Engineer: The target is a DUF835 domain-containing protein from Thermococcus, possibly a single domain of it: MFLKGKIRGGPQKVLDYRVLPTVLRALPDRKVLITRKMPGEVPDSDVVHIWVTRVRHPQAVEPTNLYVIEQRVWDSLSKGARNVILDAFEYLLLENGLERTLRFVGKLRDMTLLSNSNFYVTVSDGVDERVLAMLKRIVE

The starting binder is a nanobody: QLQLVESGGGLVQAGGSMRLSCAASGTGDLLLVGWHRQAPGKQRELVAKIVLGNIYYDDSVKGRFTISRDNTKNTVYLQMNSLKVEDTAVYYCAATLWDDVEREYWGQGTQVTVSS

Here is the predicted structure of the unmutated complex.
Amino acid sequence: MFLKGKIRGGPQKVLDYRVLPTVLRALPDRKVLITRKMPGEVPDSDVVHIWVTRVRHPQAVEPTNLYVIEQRVWDSLSKGARNVILDAFEYLLLENGLERTLRFVGKLRDMTLLSNSNFYVTVSDGVDERVLAMLKRIVE
Amino acid sequence: QLQLVESGGGLVQAGGSMRLSCAASGTGDLLLVGWHRQAPGKQRELVAKIVLGNIYYDDSVKGRFTISRDNTKNTVYLQMNSLKVEDTAVYYCAATLWDDVEREYWGQGTQVTVSS
């Protein structure tokens, strides 16, 4: 358990969005990044980029196409990725509603458990405390 | 504000063992902490790190070195076994805080000398 000023056991799965660039650089193995950020805005790292947007692009997925995101994540895990980072939770929440988004998060978490991989979700200070608690219950 | 103080270095014969300590004091939660080393005339290189509870090692030390921590003492250790002359270097502890990810904190270093 992480407490202020001390190093504790157990990985933290729900992260502040501001740490994303540092986490991407620090985690060694291939990462799957589900994000609103464009390809090329992400630090130089070994990343499979899933860009959540309505823009037409080979790496883009529309925010309501949750099953397409699931398939790309599974494909990447099957090919050796060992870290999945969801940096679009609040956007997906807005676009899909609470129930669908939390079910999607649960599916991603299950995929990473089955592949002995890590799963992280970034959030901002603006996320509702009740939603944050539900998210933590699923992934932590 | 974080201070890192390394200790435990010294002279050891090849094949021997040594444990380094990195005592952390200050405020803030650690995002990552690790050990680096710099041999004379060489660039500083990563040895081992803990990132989000996950441990990683450079290939040159896998199976010989173990990074660990003691939560009650706020201390990170590097246990070095089967030491080789090429492990001779100044060893540094480094860390990054959750609430200041742009800043790296470094200790002053501790000398490890492995004699043949």

Where does it sit?

Analyst: Every structure and binding outcome here comes from prediction, not measurement. Numbering runs sequentially along each chain, with no antibody scheme.

The site includes the target's helical Val19, Thr22, Val23 and Ala26, strand residues Leu15 and Tyr120, and loop residues Gln12, Leu27 and Pro28. The binder's CDR2 reaches from Leu15 and Tyr120 across to Pro28, while CDR1 and CDR3 also meet the helix.

Engineer: What does D29I/V101N do in the first round?

Analyst: It scores below the start. Binder Asp29 in CDR1 has no steady partner, while Val101 in CDR3 rests on target Val19. A polar asparagine may suit that hydrophobic spot poorly, but the variant has no reliable pose and neither mutation is isolated.

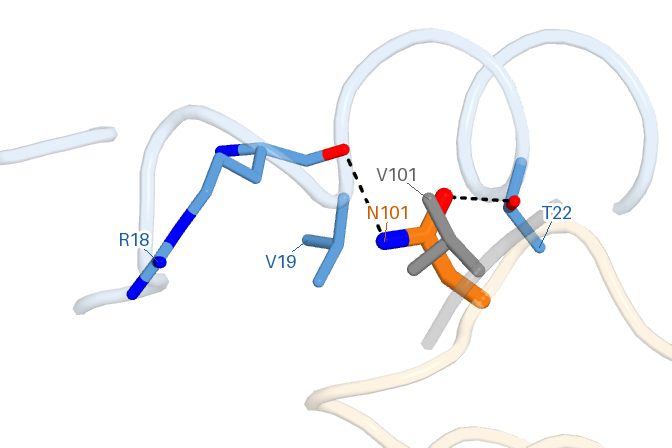
V101N near target Arg18, Val19 and Thr22, with the old side chain gray, the new one orange and target residues blue. Dashes in these pictures mark polar contacts in a single prediction; the text follows the consensus of the predictions, so the two can differ.

Engineer: And G28K/V51Y?

Analyst: That pair is predicted to impair binding greatly. Binder Gly28 in CDR1 grazes target Lys6, and Val51 in CDR2 lies against target Ala26 and Leu27. Charge repulsion or crowding by tyrosine could be responsible, though the new placement is uncertain.

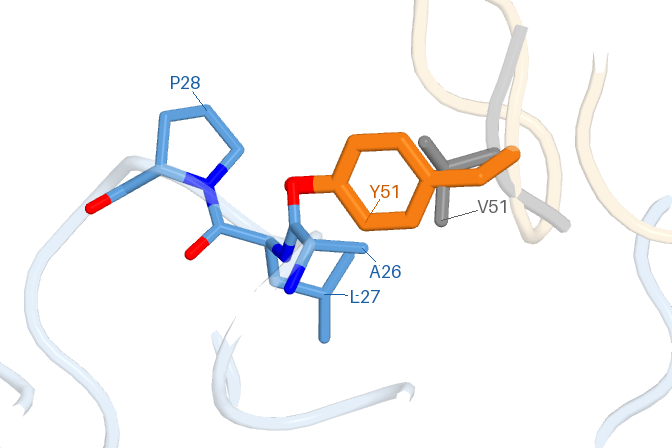
V51Y laid onto the earlier pose, beside target Ala26, Leu27 and Pro28.

Engineer: How about L52V/Y56W, both in CDR2?

Analyst: It scores far below the start. Binder Leu52 nestles among target Leu15, Val23 and Tyr120, while binder Tyr56 covers target Leu27 and Pro28. Valine may be too short or tryptophan too broad; no dependable pose settles it.

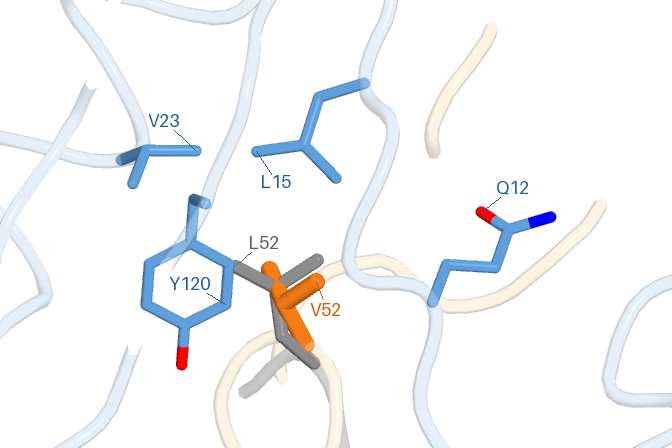
L52V with target Leu15, Val23 and Tyr120.

Engineer: What about L52W alone?

Analyst: It also falls far below the start, which remains the best design so far. The variant cannot be placed confidently. A rigid indole probably fits badly where leucine meets those three target side chains.

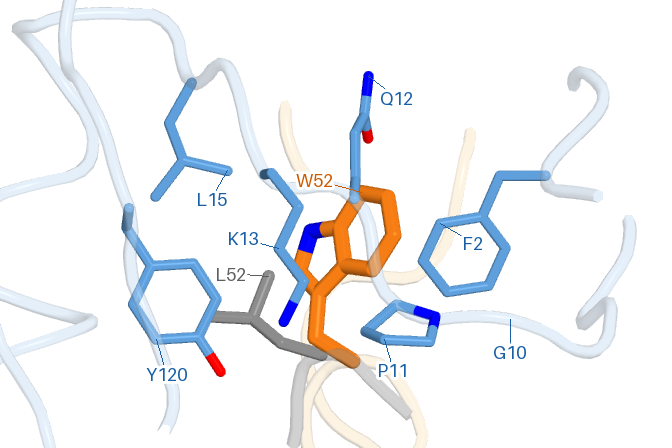
L52W laid onto the earlier pose, near target Gln12, Leu15 and Tyr120.

Engineer: What happens with V101P?

Analyst: It scores far above the start and is carried forward. Binder Pro101 keeps the contact with target Val19 and adds a backbone hydrogen bond to target Thr22. Binder Leu31 now reaches Val19 too. Proline restricts backbone rotation, so it may hold CDR3 in a shape that suits the helix.

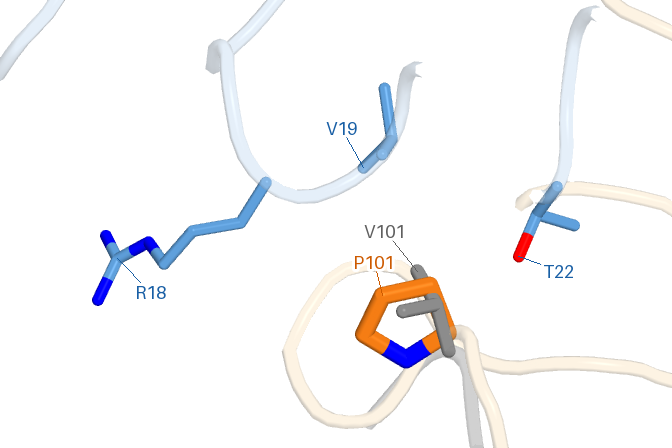
V101P beside target Arg18, Val19 and Thr22.

Engineer: On that background, what does N54H/W98L do?

Analyst: Predicted binding is severely impaired. Binder Asn54 in CDR2 hydrogen-bonds to target Tyr120, and Trp98 in CDR3 spans target Gln12, Leu15 and Val19. Histidine changes the bonding geometry and leucine covers less surface. Either could matter, and no trustworthy pose emerges.

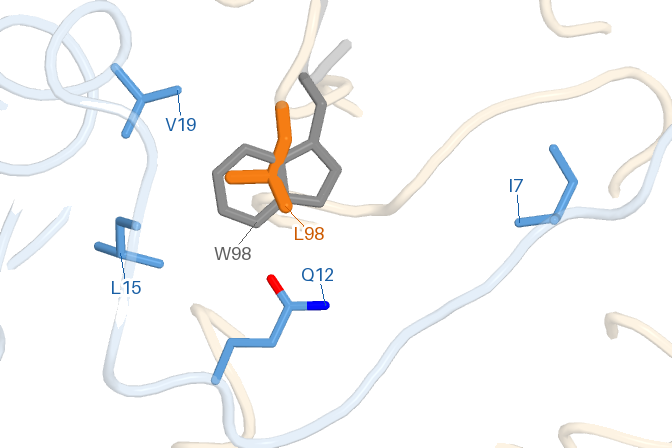
W98L with target Gln12, Leu15 and Val19.

Engineer: And L31W/V51L?

Analyst: This round scores far below the best design so far. Binder Leu31 sits on target Val19 and Thr22, and binder Val51 on target Ala26. Both replacements add bulk against the helix, so crowding is plausible, although their contacts are unresolved.

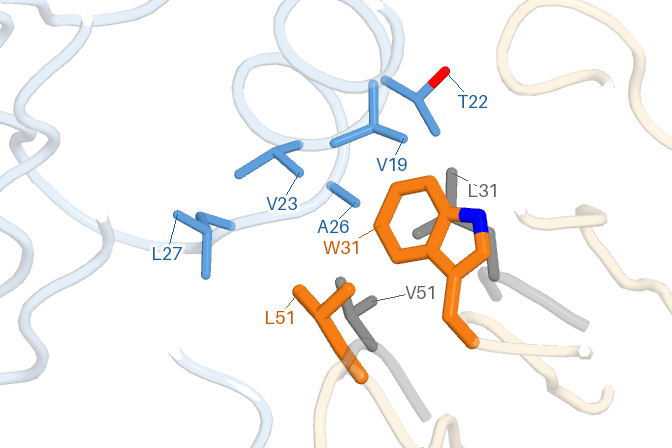
L31W/V51L near target Val19, Thr22, Ala26 and Leu27.

Engineer: What about D99S in CDR3?

Analyst: It scores about the same, so binder Asp99 stays. Neither aspartate nor serine holds a steady contact with the target, which may be why removing the charge matters little.

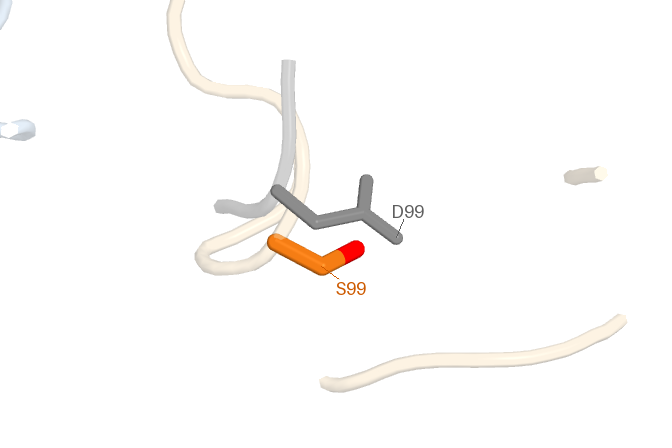
D99S, with no target residue close enough to draw.

Engineer: How does D29I fare by itself?

Analyst: It is predicted to impair binding sharply. In the Pro101 design, binder Asp29 forms a salt bridge with target Arg8. Isoleucine cannot do that, and the variant lacks a reliable pose. Its branched, hydrophobic side chain might also disturb CDR1.

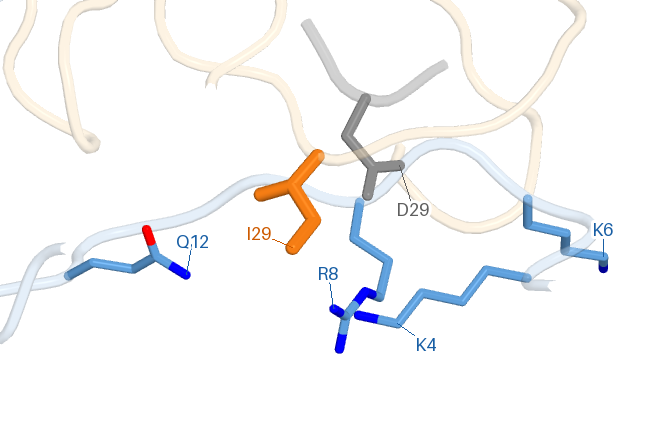
D29I near target Lys4, Lys6 and Arg8.

Engineer: What comes of G28Y/N54Y?

Analyst: It lands far below the best design so far, without a clear placement. One large ring replaces the binder's flexible glycine near target Lys6, and another replaces the amide bonded to target Tyr120. Either loop strain or a lost hydrogen bond could explain it.

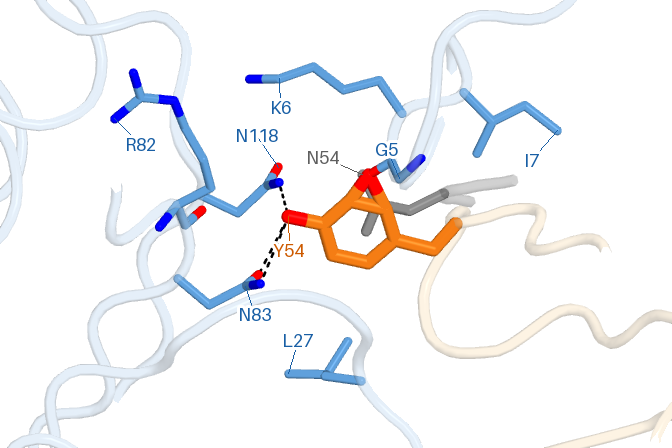
N54Y with target Leu27, Asn83 and Asn118.

Engineer: And L52W/Y56R?

Analyst: The pair scores far below the Pro101 design, and its pose is uncertain. Arginine removes the binder's aromatic ring from target Pro28, but L52W alone already does badly on the starting design, so arginine's share is unknown.

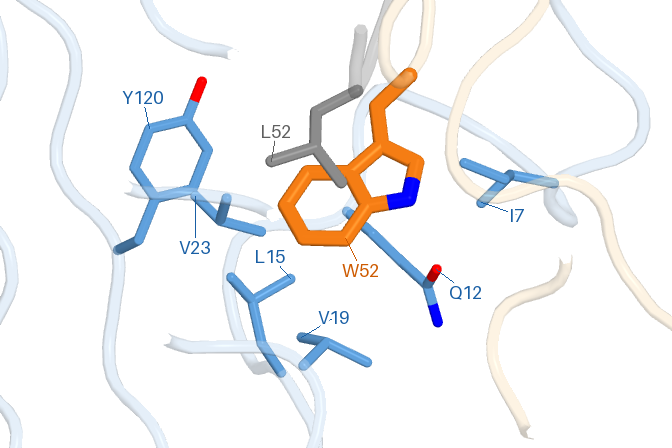
L52W laid onto the earlier pose, among target Leu15, Val19, Val23 and Tyr120.

Engineer: What does L52N do?

Analyst: It strongly impairs predicted binding. Asparagine is close to leucine in size, but polar. With no dependable pose, the inference is that target Leu15, Val23 and Tyr120 need a hydrophobic partner as well as one that fits.

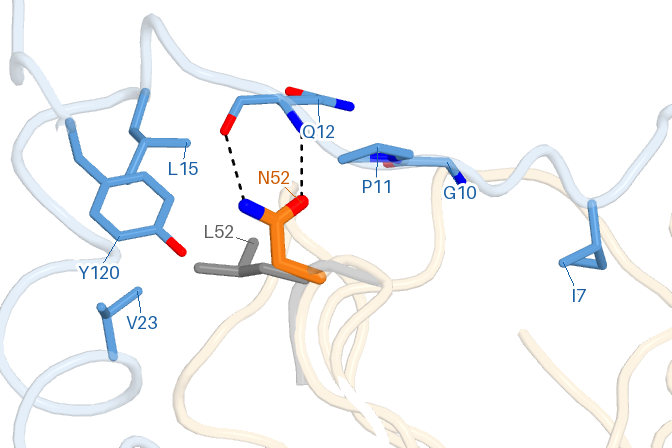
L52N beside target Leu15, Val23 and Tyr120.

Engineer: How about L30T in CDR1?

Analyst: Predicted binding is essentially unchanged, and the mutation is not kept. Binder Leu30 only brushes target Lys6 and Ile7, and threonine makes no lasting contact, so there seems little to lose.

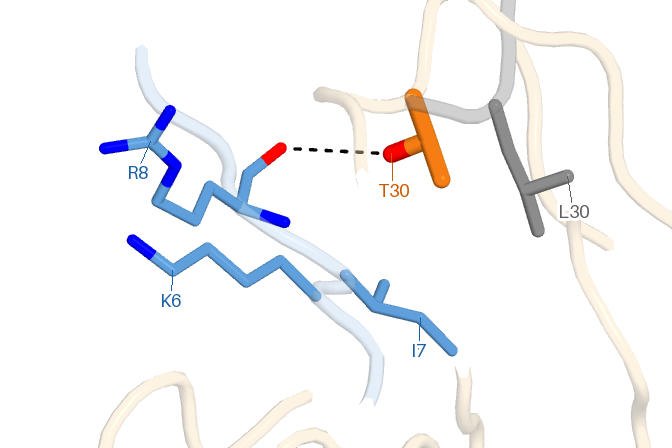
L30T near target Lys6, Ile7 and Arg8.

Engineer: And L52M?

Analyst: It scores far below the best design so far. Binder Met52 keeps target Val23 and Tyr120 but exchanges Leu15 for Leu27, while binder Leu31 loses target Val19. Hydrophobicity alone appears insufficient: leucine's forked tip may fill this patch better than an unbranched chain.

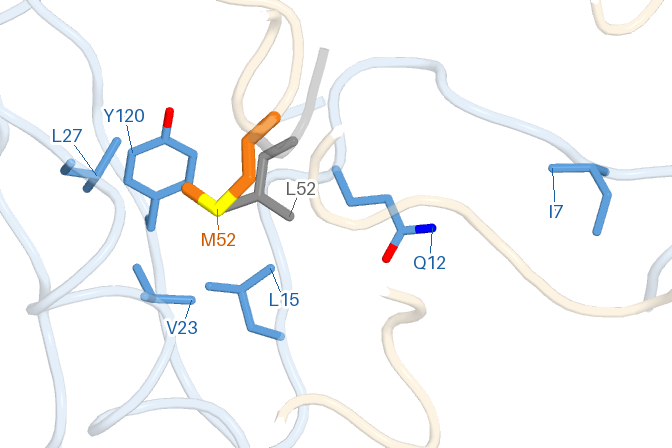
L52M with target Leu15, Val23, Leu27 and Tyr120.

Engineer: What about L31S/L52I?

Analyst: Together they are predicted to impair binding heavily, and no reliable pose results. Serine offers target Val19 and Thr22 less hydrophobic surface, while isoleucine moves the branch at binder position 52 toward the backbone. Their effects cannot be separated.

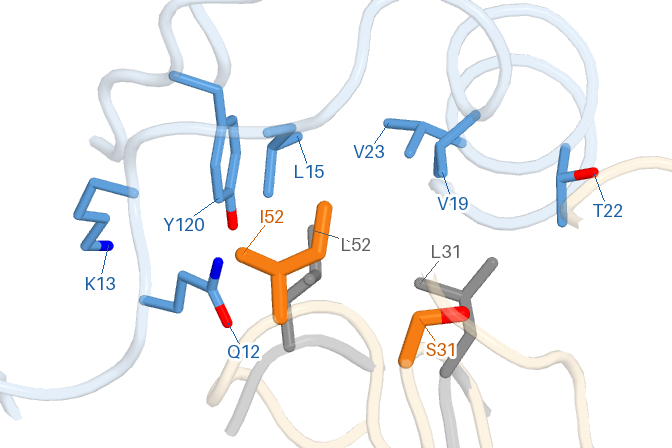
L31S/L52I near target Leu15, Val19, Thr22, Val23 and Tyr120.

Engineer: How does L52R fare?

Analyst: It scores far below the Pro101 design. Its placement is unresolved, but burying a long, charged side chain against target Leu15 and Val23 would probably be costly.

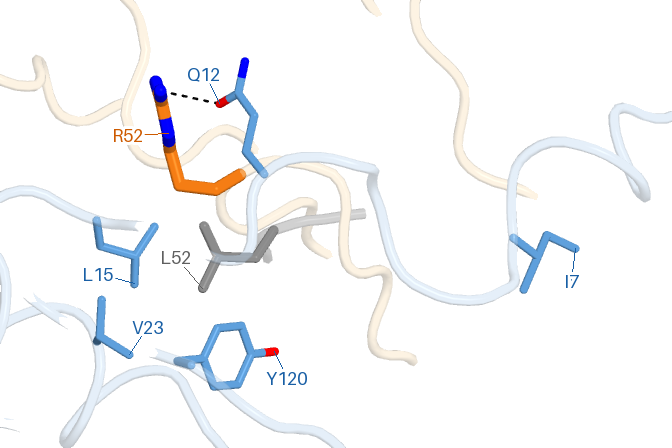
L52R among target Leu15, Val23 and Tyr120.

Engineer: What happens with N54Q/Y56F?

Analyst: It scores above the best design so far, and both mutations join V101P. Binder Gln54 keeps the hydrogen bond to target Tyr120 and adds one to target Asn83, plausibly through its longer reach. Binder Phe56 still covers target Pro28 without the hydroxyl. Neither mutation can take sole credit. The salt bridge from binder Asp29 to target Arg8 disappears, so losing it may not fully explain the D29I result.

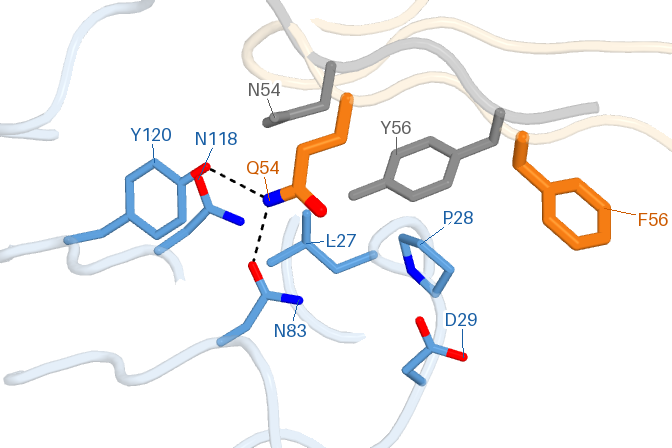
N54Q/Y56F with target Pro28, Asn83, Asn118 and Tyr120.

Engineer: And L32I/V51I?

Analyst: This is predicted to improve binding further, and both are kept. In CDR1, binder Leu32 rests on target Ala26, whereas Ile32 only skims Thr22 and Ala26. Binder Ile51 retains valine's partners, target Ala26 and Leu27. The pose shifts, and binder Leu31 loses target Thr22. Ile51 may fit more snugly by adding a carbon while keeping valine's branching, but the contacts do not clearly explain the gain, and neither mutation is isolated.

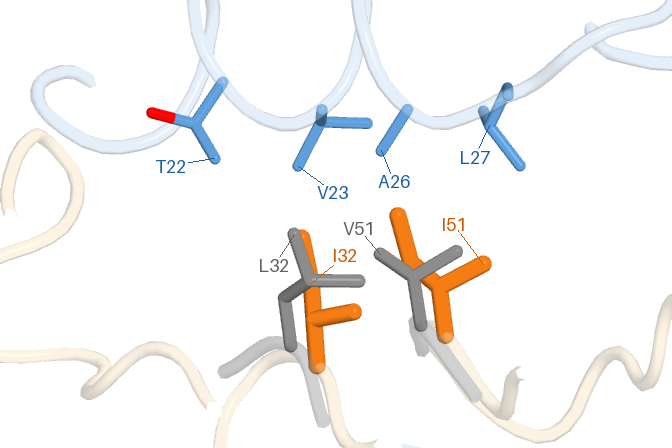
L32I/V51I beside target Thr22, Val23, Ala26 and Leu27.

Engineer: Which design is best overall?

Analyst: The one carrying L32I/V51I/N54Q/Y56F/V101P, which scores far above the start and has a confidently predicted interface: QLQLVESGGGLVQAGGSMRLSCAASGTGDLLIVGWHRQAPGKQRELVAKIILGQIFYDDSVKGRFTISRDNTKNTVYLQMNSLKVEDTAVYYCAATLWDDPEREYWGQGTQVTVSS

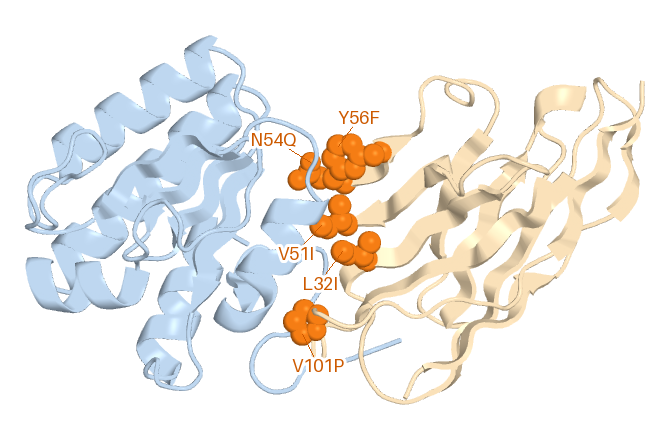
The final complex, with the target pale blue, the binder pale orange and side chains that differ from the start as orange spheres.

Engineer: So what does this target want from a binder?

Analyst: The predictions favor a closely fitted hydrophobic center. Binder position 52 wants leucine against target Leu15, Val23 and Tyr120; tryptophan, asparagine, methionine and arginine each score far below it. Nearby, the favored design sets Ile51 on target Ala26 and Leu27, and Phe56 on target Leu27 and Pro28. Binder Leu31, Trp98 and Pro101 gather around target Val19, with proline the only gain traced to a single mutation.

Polar contacts surround that center in the model. Binder Gln54 hydrogen-bonds to target Asn83, Asn118 and Tyr120, and binder Lys49 to the backbone of target Ala26. Binder Glu102 bonds to target Thr22 and forms a salt bridge with target Arg25.

The predictions argue against replacing binder Leu52 or putting isoleucine at 29. Large rings at binder positions 28, 31, 51 and 54, or smaller residues at 31 and 98, also look risky, though that evidence comes only from paired mutations. Binder positions 30 and 99 tolerate the small polar replacements tried, without a predicted gain.